The target is a DUF433 domain-containing protein from Chloroflexota.

Target sequence: MVTVESIDLITIDPDMRGGRPCIAGTGLRVIDITMATIFHDRTPGEIASDFDVSLAEVYAALAYYYQHKAQLDQDIREQVSIAQQFKQQSLGSQHASLLS

Starting nanobody, numbered sequentially along the chain: QLQLVESGGGLVQPGGSLRLSCAASGFKIIHFDLAWVRQPHGKGLEYIATIEPVGGETWYSDSVKGRFTISRDNAKNTLYLQMNSLKPEDTAMYYCAKTDLDTDLGEITGYKGQGTQVTVSS

Computed backbone of the complex, before any changes:
């Protein structure tokens, strides 16, 4: 009988980063790893060192990205657009929900 | 569990400098978007500087651009704000924040410390 082995390094927690896929036990999103490789030309080894995560975790994030590429590419485009809109706005505080 | 502790505020004359620190515990600062926000007395919160986890890209509001510098020391898990050429209008309570701006359009959600007062006065 063939058994499927899992690599339990990527999690979705509704209370972490808005429920976006993250490296387990961290707040580092799969798309953070993806953008580091695509937009900043970082190697997996550099990413592991820079973010203090394992090489296994970096490769798991990249594998997860390619398994869900269509959705995650859309999420990246949406998040880049939101960040650009925020940076264009003058903020005097739109919501004071920061916890102390 | 999560804690952010700001320090380094004080009374300074116009044209002076201060360096604020934010010691973080319970999470690694390199994994999150971080910000300095300020609240002048009787006014709302204002985002003044951010730093992204990926590439360390920074953003500054027009009111501080060229005068303030956000930085981090990953080994100390500490965020910094170097404030130069201070003006009376920079007088405010300053907070560091762990934020998630990409998730909450137009909202600041997350965790901030109790703040450190900066007063710029003759």
């Amino acid at each position: 009988m063939v058994t499927v082995e899992s690599i339990d390094l990527i999690t979705i927690d509704p209370d972490m980063r808005g429920g976006r896929p993250c490296i387990a036990g961290t707040g580092l999103r799969v798309i953070d790893i993806t953008m580091a490789t695509i937009f900043h030309d970082r190697t997996p080894g550099e990413i592991a060192s820079d973010f203090d995560v394992s090489l296994a975790e970096v490769y798991a994030a990249l594998a997860y990205y390619y398994q869900h590429k269509a959705q995650l590419d859309q999420d990246i485009r949406e998040q880049v657009s939101i960040a650009q809109q925020f940076k264009q706005q003058s903020l005097g505080s739109q919501h004071a929900s920061l916890l102390s | 569990q999560l804690q952010l502790v700001e320090s380094g505020g004080g009374l300074v004359q116009p044209g002076g400098s201060l360096r604020l620190s934010c010691a973080a515990s319970g999470f690694k600062i390199i994994h999150f978007d971080l910000a300095w926000v300020r609240q002048p007395h009787g006014k709302g919160l204002e985002y003044i500087a951010t730093i992204e986890p990926v590439g360390g890209e920074t953003w500054y509001s027009d009111s501080v651009k060229g005068r303030f510098t956000i930085s981090r020391d990953n080994a100390k898990n500490t965020l910094y704000l170097q404030m130069n050429s201070l003006k009376p209008e920079d007088t405010a309570m300053y907070y560091c924040a762990k934020t998630d701006l990409d998730t909450d359009l137009g909202e600041i959600t997350g965790y901030k410390g109790q703040g450190t007062q900066v007063t710029v006065s003759s």

All structures and binding outcomes described here are computed, and none has been measured.

Q: What does H31N, in the binder's first antigen-binding loop (CDR1), do to the starting design?

A: The variant is predicted to bind worse, so the start remains the working design. Binder H31 lies against target T26, G27 and L28 and makes backbone-mediated hydrogen bonds with R17 and F51. With asparagine, the complex cannot be modelled reliably. The smaller amide probably cannot fill the space the ring occupies.

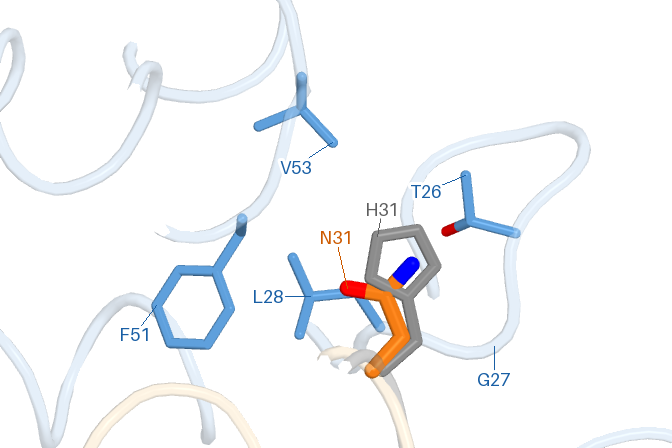
H31N laid onto the earlier pose, with the old side chain gray, the new one orange, and target T26, G27, L28 and F51 blue. Each close-up shows one of several predicted models, with close polar atoms joined by dashes; the discussion ignores those that don't recur across predictions.

Q: How does I30R, one position earlier, compare?

A: It ranks worse and is dropped. Binder I30 rests against target F51, and the arginine variant has no dependable placement. A long, charged side chain likely suits that aromatic surface less well than a compact, nonpolar one.

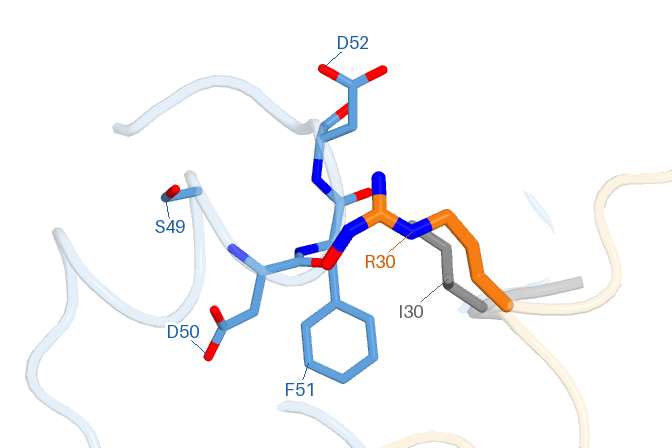
I30R with target S49, D50, F51 and D52.

Q: What follows from Y111F, which removes a hydroxyl at the end of the binder's CDR3?

A: Predicted affinity is about unchanged, and the working design keeps Y111. The tyrosine touches target L99 and S100, while phenylalanine finds no consistent partner. These contacts therefore seem to contribute little.

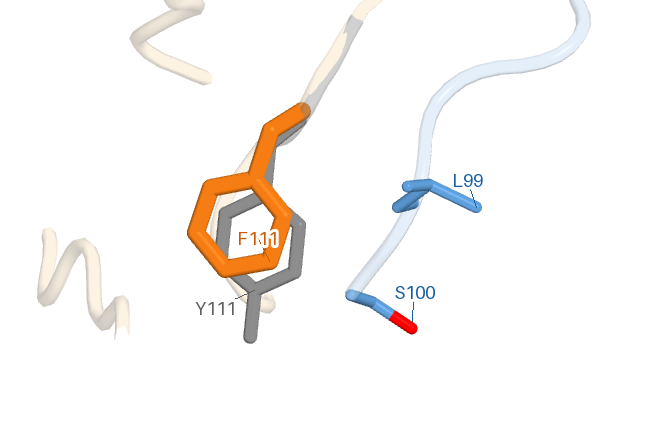
Y111F with target L99 and S100.

Q: What happens with L101I, a swap between isomers in the binder's CDR3?

A: Predicted affinity rises, and I101 enters the working design. Both side chains meet target F86, but the binder settles differently. Its E57 gains a salt bridge to target K87 and its T103 reaches Q79, while its G110, Y111 and K112 give up contacts with target L98 and L99. Isoleucine branches closer to the backbone, which may favor this arrangement of the loop.

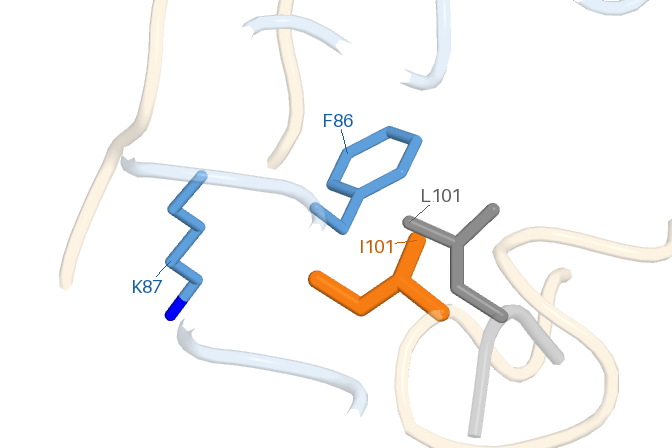
L101I with target F86 and K87.

Q: How does the neighboring CDR3 edit D100L fare?

A: It gives a far poorer predicted binder and is discarded. Binder D100 lies against target R17 and forms salt bridges with R17 and R20. Leucine has a similar shape but no charge to offer these arginines, which plausibly explains why no convincing complex emerges.

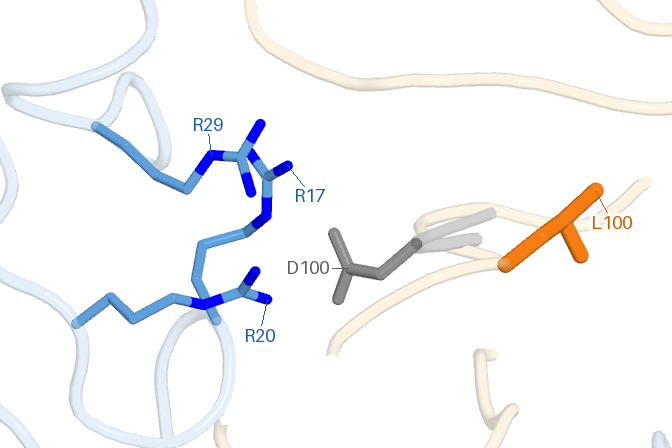
D100L laid onto the earlier pose, with target R17, R20 and R29.

Q: Back in CDR1, what is the effect of F32L?

A: The design ranks worse, so F32 stays. Its ring covers target M16, R17 and G27, whereas the leucine variant cannot be placed with confidence. An aromatic face can interact favorably with arginine's positive charge, and an aliphatic side chain may offer too little in exchange.

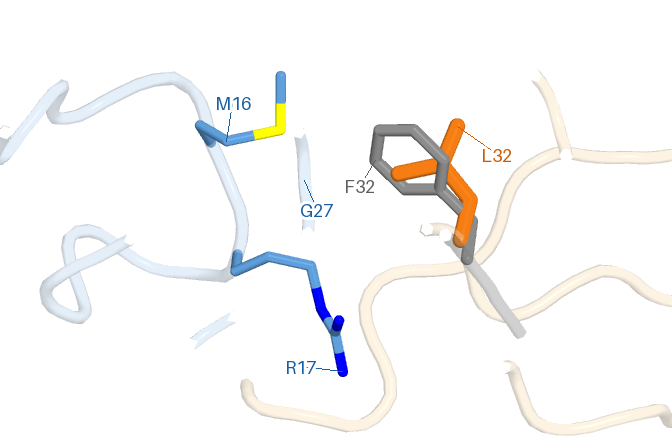
F32L with target M16, R17 and G27.

Q: What if D100G removes the side chain at binder position 100?

A: Predicted affinity falls sharply, and the edit is rejected. Glycine cannot reproduce aspartate's salt bridges to target R17 and R20, and the binding geometry becomes uncertain. Extra loop flexibility may contribute, but the similar result with leucine points to the missing charge.

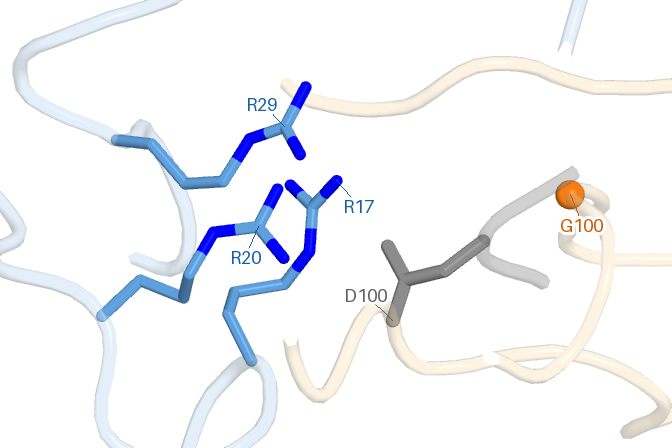
D100G with target R17, R20 and R29.

Q: Where does P53L, in the binder's CDR2, rank?

A: It ranks better and is carried forward. Proline touches only target F51, while leucine keeps that contact and also reaches target D32. The larger nonpolar side chain probably fills this spot more fully, enough to outweigh the loss of a salt bridge between binder D33 and target R17.

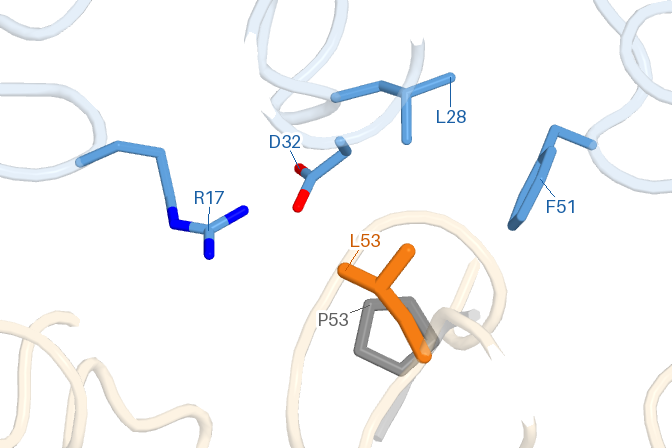
P53L with target R17, L28, D32 and F51.

Q: What comes of W59D, on the binder strand leaving CDR2?

A: This variant is predicted to bind worse, and W59 is retained. Tryptophan spreads across target F86 and K87. Aspartate might be expected to pair with the lysine, yet it only grazes it. The binder moves, gaining CDR3 contacts with target R17 and Q79 but losing others, including the salt bridge from its E57 to K87. A broad surface appears more useful here than another charge.

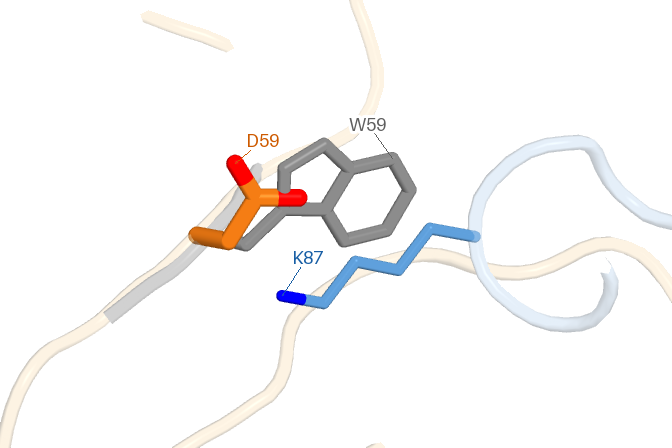
W59D with target K87, the old binder laid onto the new pose.

Q: How does the design respond to V54K in CDR2?

A: It ranks far worse, so valine stays. Binder V54 nestles against the helical target residues D32, A36 and H40, while lysine merely brushes H40. The binder also repositions, losing the hydrogen bond from its H31 to target R17 and the contact from its D102 to Q79. Lysine seems too long for this site, despite the acid nearby.

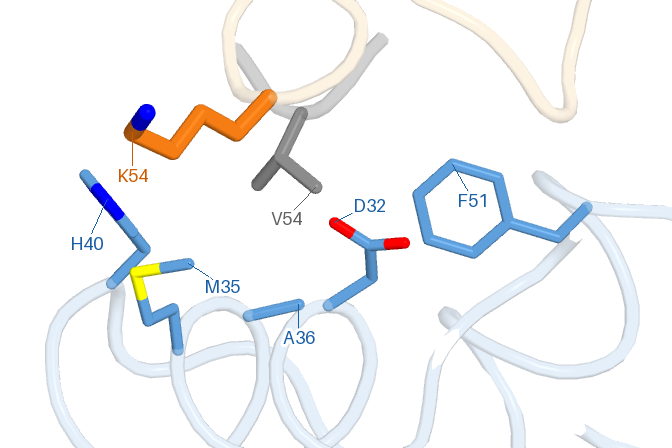
V54K with target D32, M35, A36, H40 and F51.

Q: What does D33Q, replacing an acid with an amide at the end of CDR1, do?

A: The variant ranks about the same, and the working design keeps D33. At this stage binder D33 has only a glancing contact with target R17, so little seems to be lost when glutamine makes no lasting contact. Elsewhere, binder I108 picks up target A96 without evident benefit.

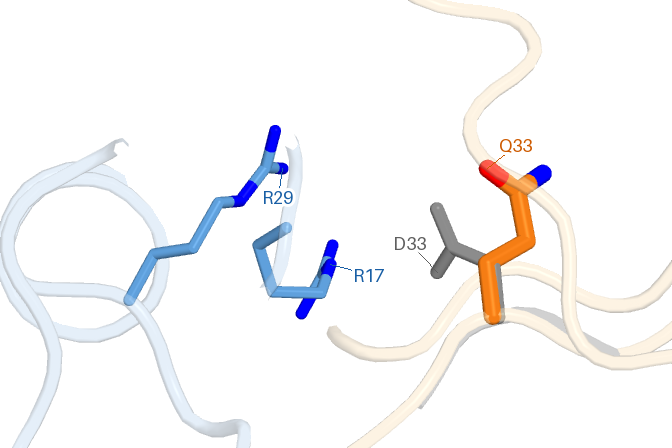
D33Q with target R17 and R29.

Q: What is the result of L53D in CDR2?

A: The design is predicted to bind far worse, and L53 remains. Leucine sits against target D32 and F51, while aspartate yields no trustworthy model of the complex. It would put a negative charge beside another acid and a hydrophobic ring, a likely mismatch that both proline and leucine avoid.

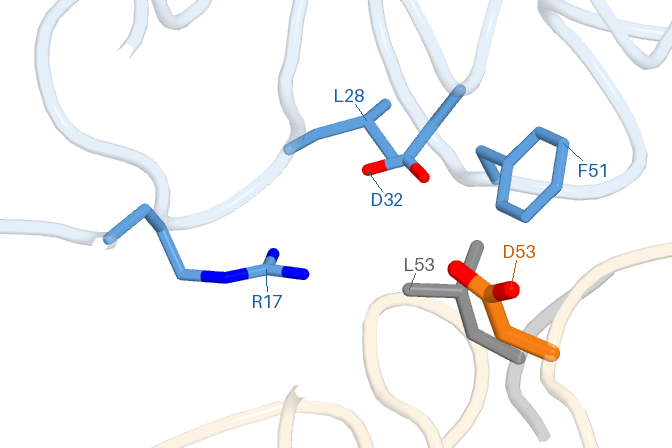
L53D with target R17, L28, D32 and F51.

Q: What happens when D100E lengthens the CDR3 acid by one carbon?

A: The result is a better predicted binder, which becomes the working design. Both acids touch target R17 and form a salt bridge with it, so that contact alone does not explain the gain. As the pose adjusts, binder I101 moves from target F86 to Q79 and I82, and binder V37 meets L98. Binder F32 lets go of target M16, and binder D102 of R29. The longer side chain may preserve the charge pairing while allowing a better overall fit.

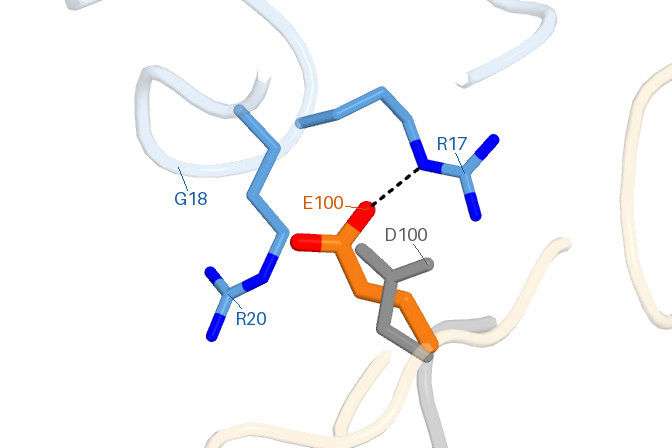
D100E with target R17, G18 and R20.

Q: How does F32E, exchanging a CDR1 ring for an acid, turn out?

A: Predicted affinity rises, and E32 is adopted. Phenylalanine's packing against target R17 and G27 gives way to a salt bridge with R17. Binder D33 now pairs with target R17 and R29, although it also approaches the like-charged target D32, and binder T103 loses a hydrogen bond to R20. Together with F32L, this suggests that the position rewards interaction with arginine, which an acid supplies well, a ring moderately and leucine poorly.

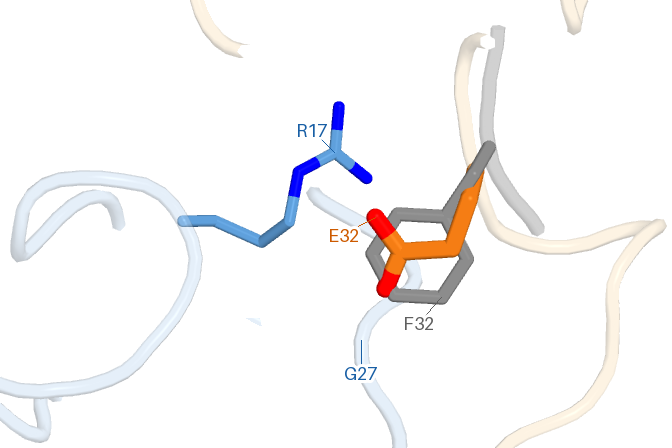
F32E with target R17 and G27.

Q: With E32 in place, what does the binder edit D33S do?

A: It ranks far worse and is set aside. Serine has no stable partner, so the salt bridges to target R17 and R29 vanish. Binder E100 also loses the bridges it now makes to R20 and R29, and binder I101 its backbone hydrogen bond to R20. D33Q was tolerated when this position was hardly engaged. The substitutions differ, but the contrast suggests that D33 has since become part of a connected network of charges.

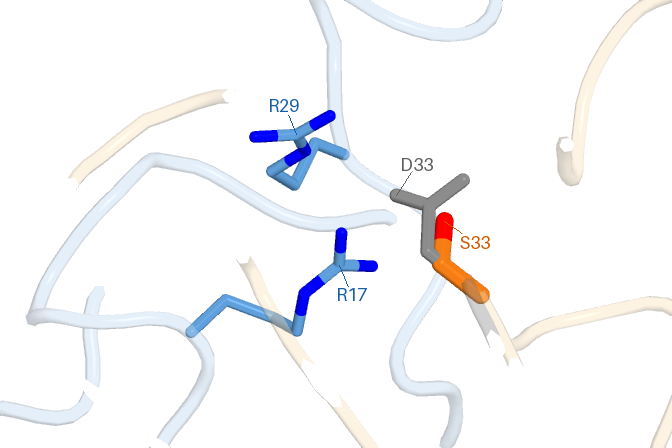
D33S with target R17 and R29.

Q: What about T109I, late in the binder's CDR3?

A: Predicted affinity falls, so T109 is kept. Threonine leans on target L98, whereas isoleucine only skims L99. Binder E107 takes over from I108 against target F86, and binder T103 loses Q79. The added hydrophobic bulk brings no extra local packing and may disturb the loop.

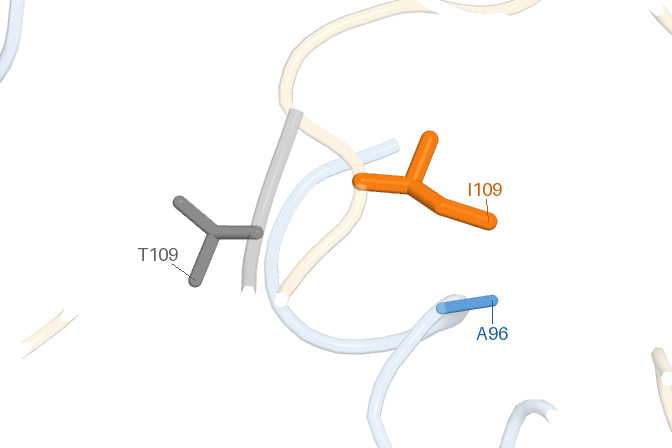
T109I with target A96, the old binder laid onto the new pose.

Q: How does E100D, restoring the shorter CDR3 acid, compare in this setting?

A: It is a poorer predicted binder, and E100 stays. Glutamate bridges target R17, R20 and R29, while aspartate reaches only R17. Binder I101 returns to target F86, leaving R20, Q79 and I82. A salt bridge from binder D102 to R29 and a hydrogen bond from binder W59 to the K87 backbone do not make up the difference. Reach appears to matter alongside charge.

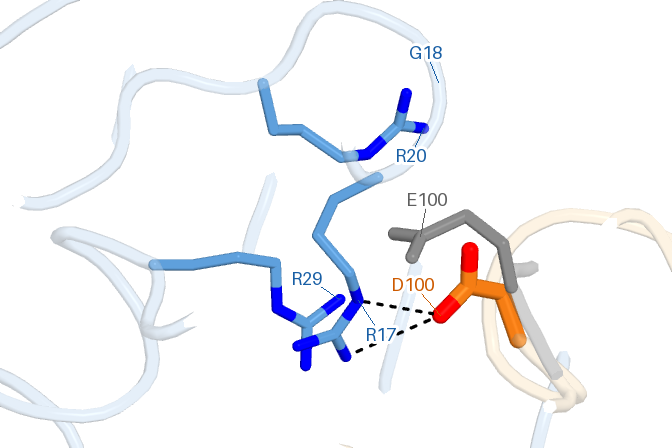
E100D with target R17, G18, R20 and R29.

The best design of the series carries F32E, P53L, D100E and L101I. It ranks far better than the start, and its interface is predicted with confidence.

Final sequence: QLQLVESGGGLVQPGGSLRLSCAASGFKIIHEDLAWVRQPHGKGLEYIATIELVGGETWYSDSVKGRFTISRDNAKNTLYLQMNSLKPEDTAMYYCAKTEIDTDLGEITGYKGQGTQVTVSS

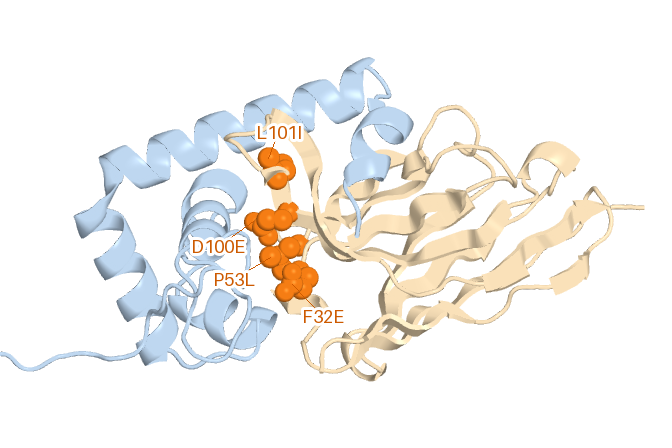
The whole final complex, with the target pale blue, the binder pale orange, and side chains that differ from the start as orange spheres.

The predictions favor a binder that presents acids to the target's arginine cluster of R17, R20 and R29. Binder E32, D33 and E100 fill that role, with glutamate's length preferred at position 100. Further acids, binder E52 and E57, pair with target K87, and binder K28 pairs with target D52, though no trial tests these three.

Around the charges, the models favor closely fitted side chains. Binder I30 and L53 supply nonpolar surface for target F51, H31 combines packing with backbone hydrogen bonds, and compact V54 fits against target A36 and H40. Along the target helix that includes Q79 through K87, the preferred partners are a branched isoleucine at binder position 101 and a broad aromatic at 59. At the target's tail, threonine is preferred to isoleucine at binder position 109, while the hydroxyl of Y111 seems dispensable.

The edits to avoid most, by these predictions, are removing the acid at binder position 100, removing it at 33 once it is paired with arginines, and placing aspartate at 53 or lysine at 54. An opposite charge nearby is not enough reason to add a charged residue: its side chain must also reach that partner and make up for the packing it replaces.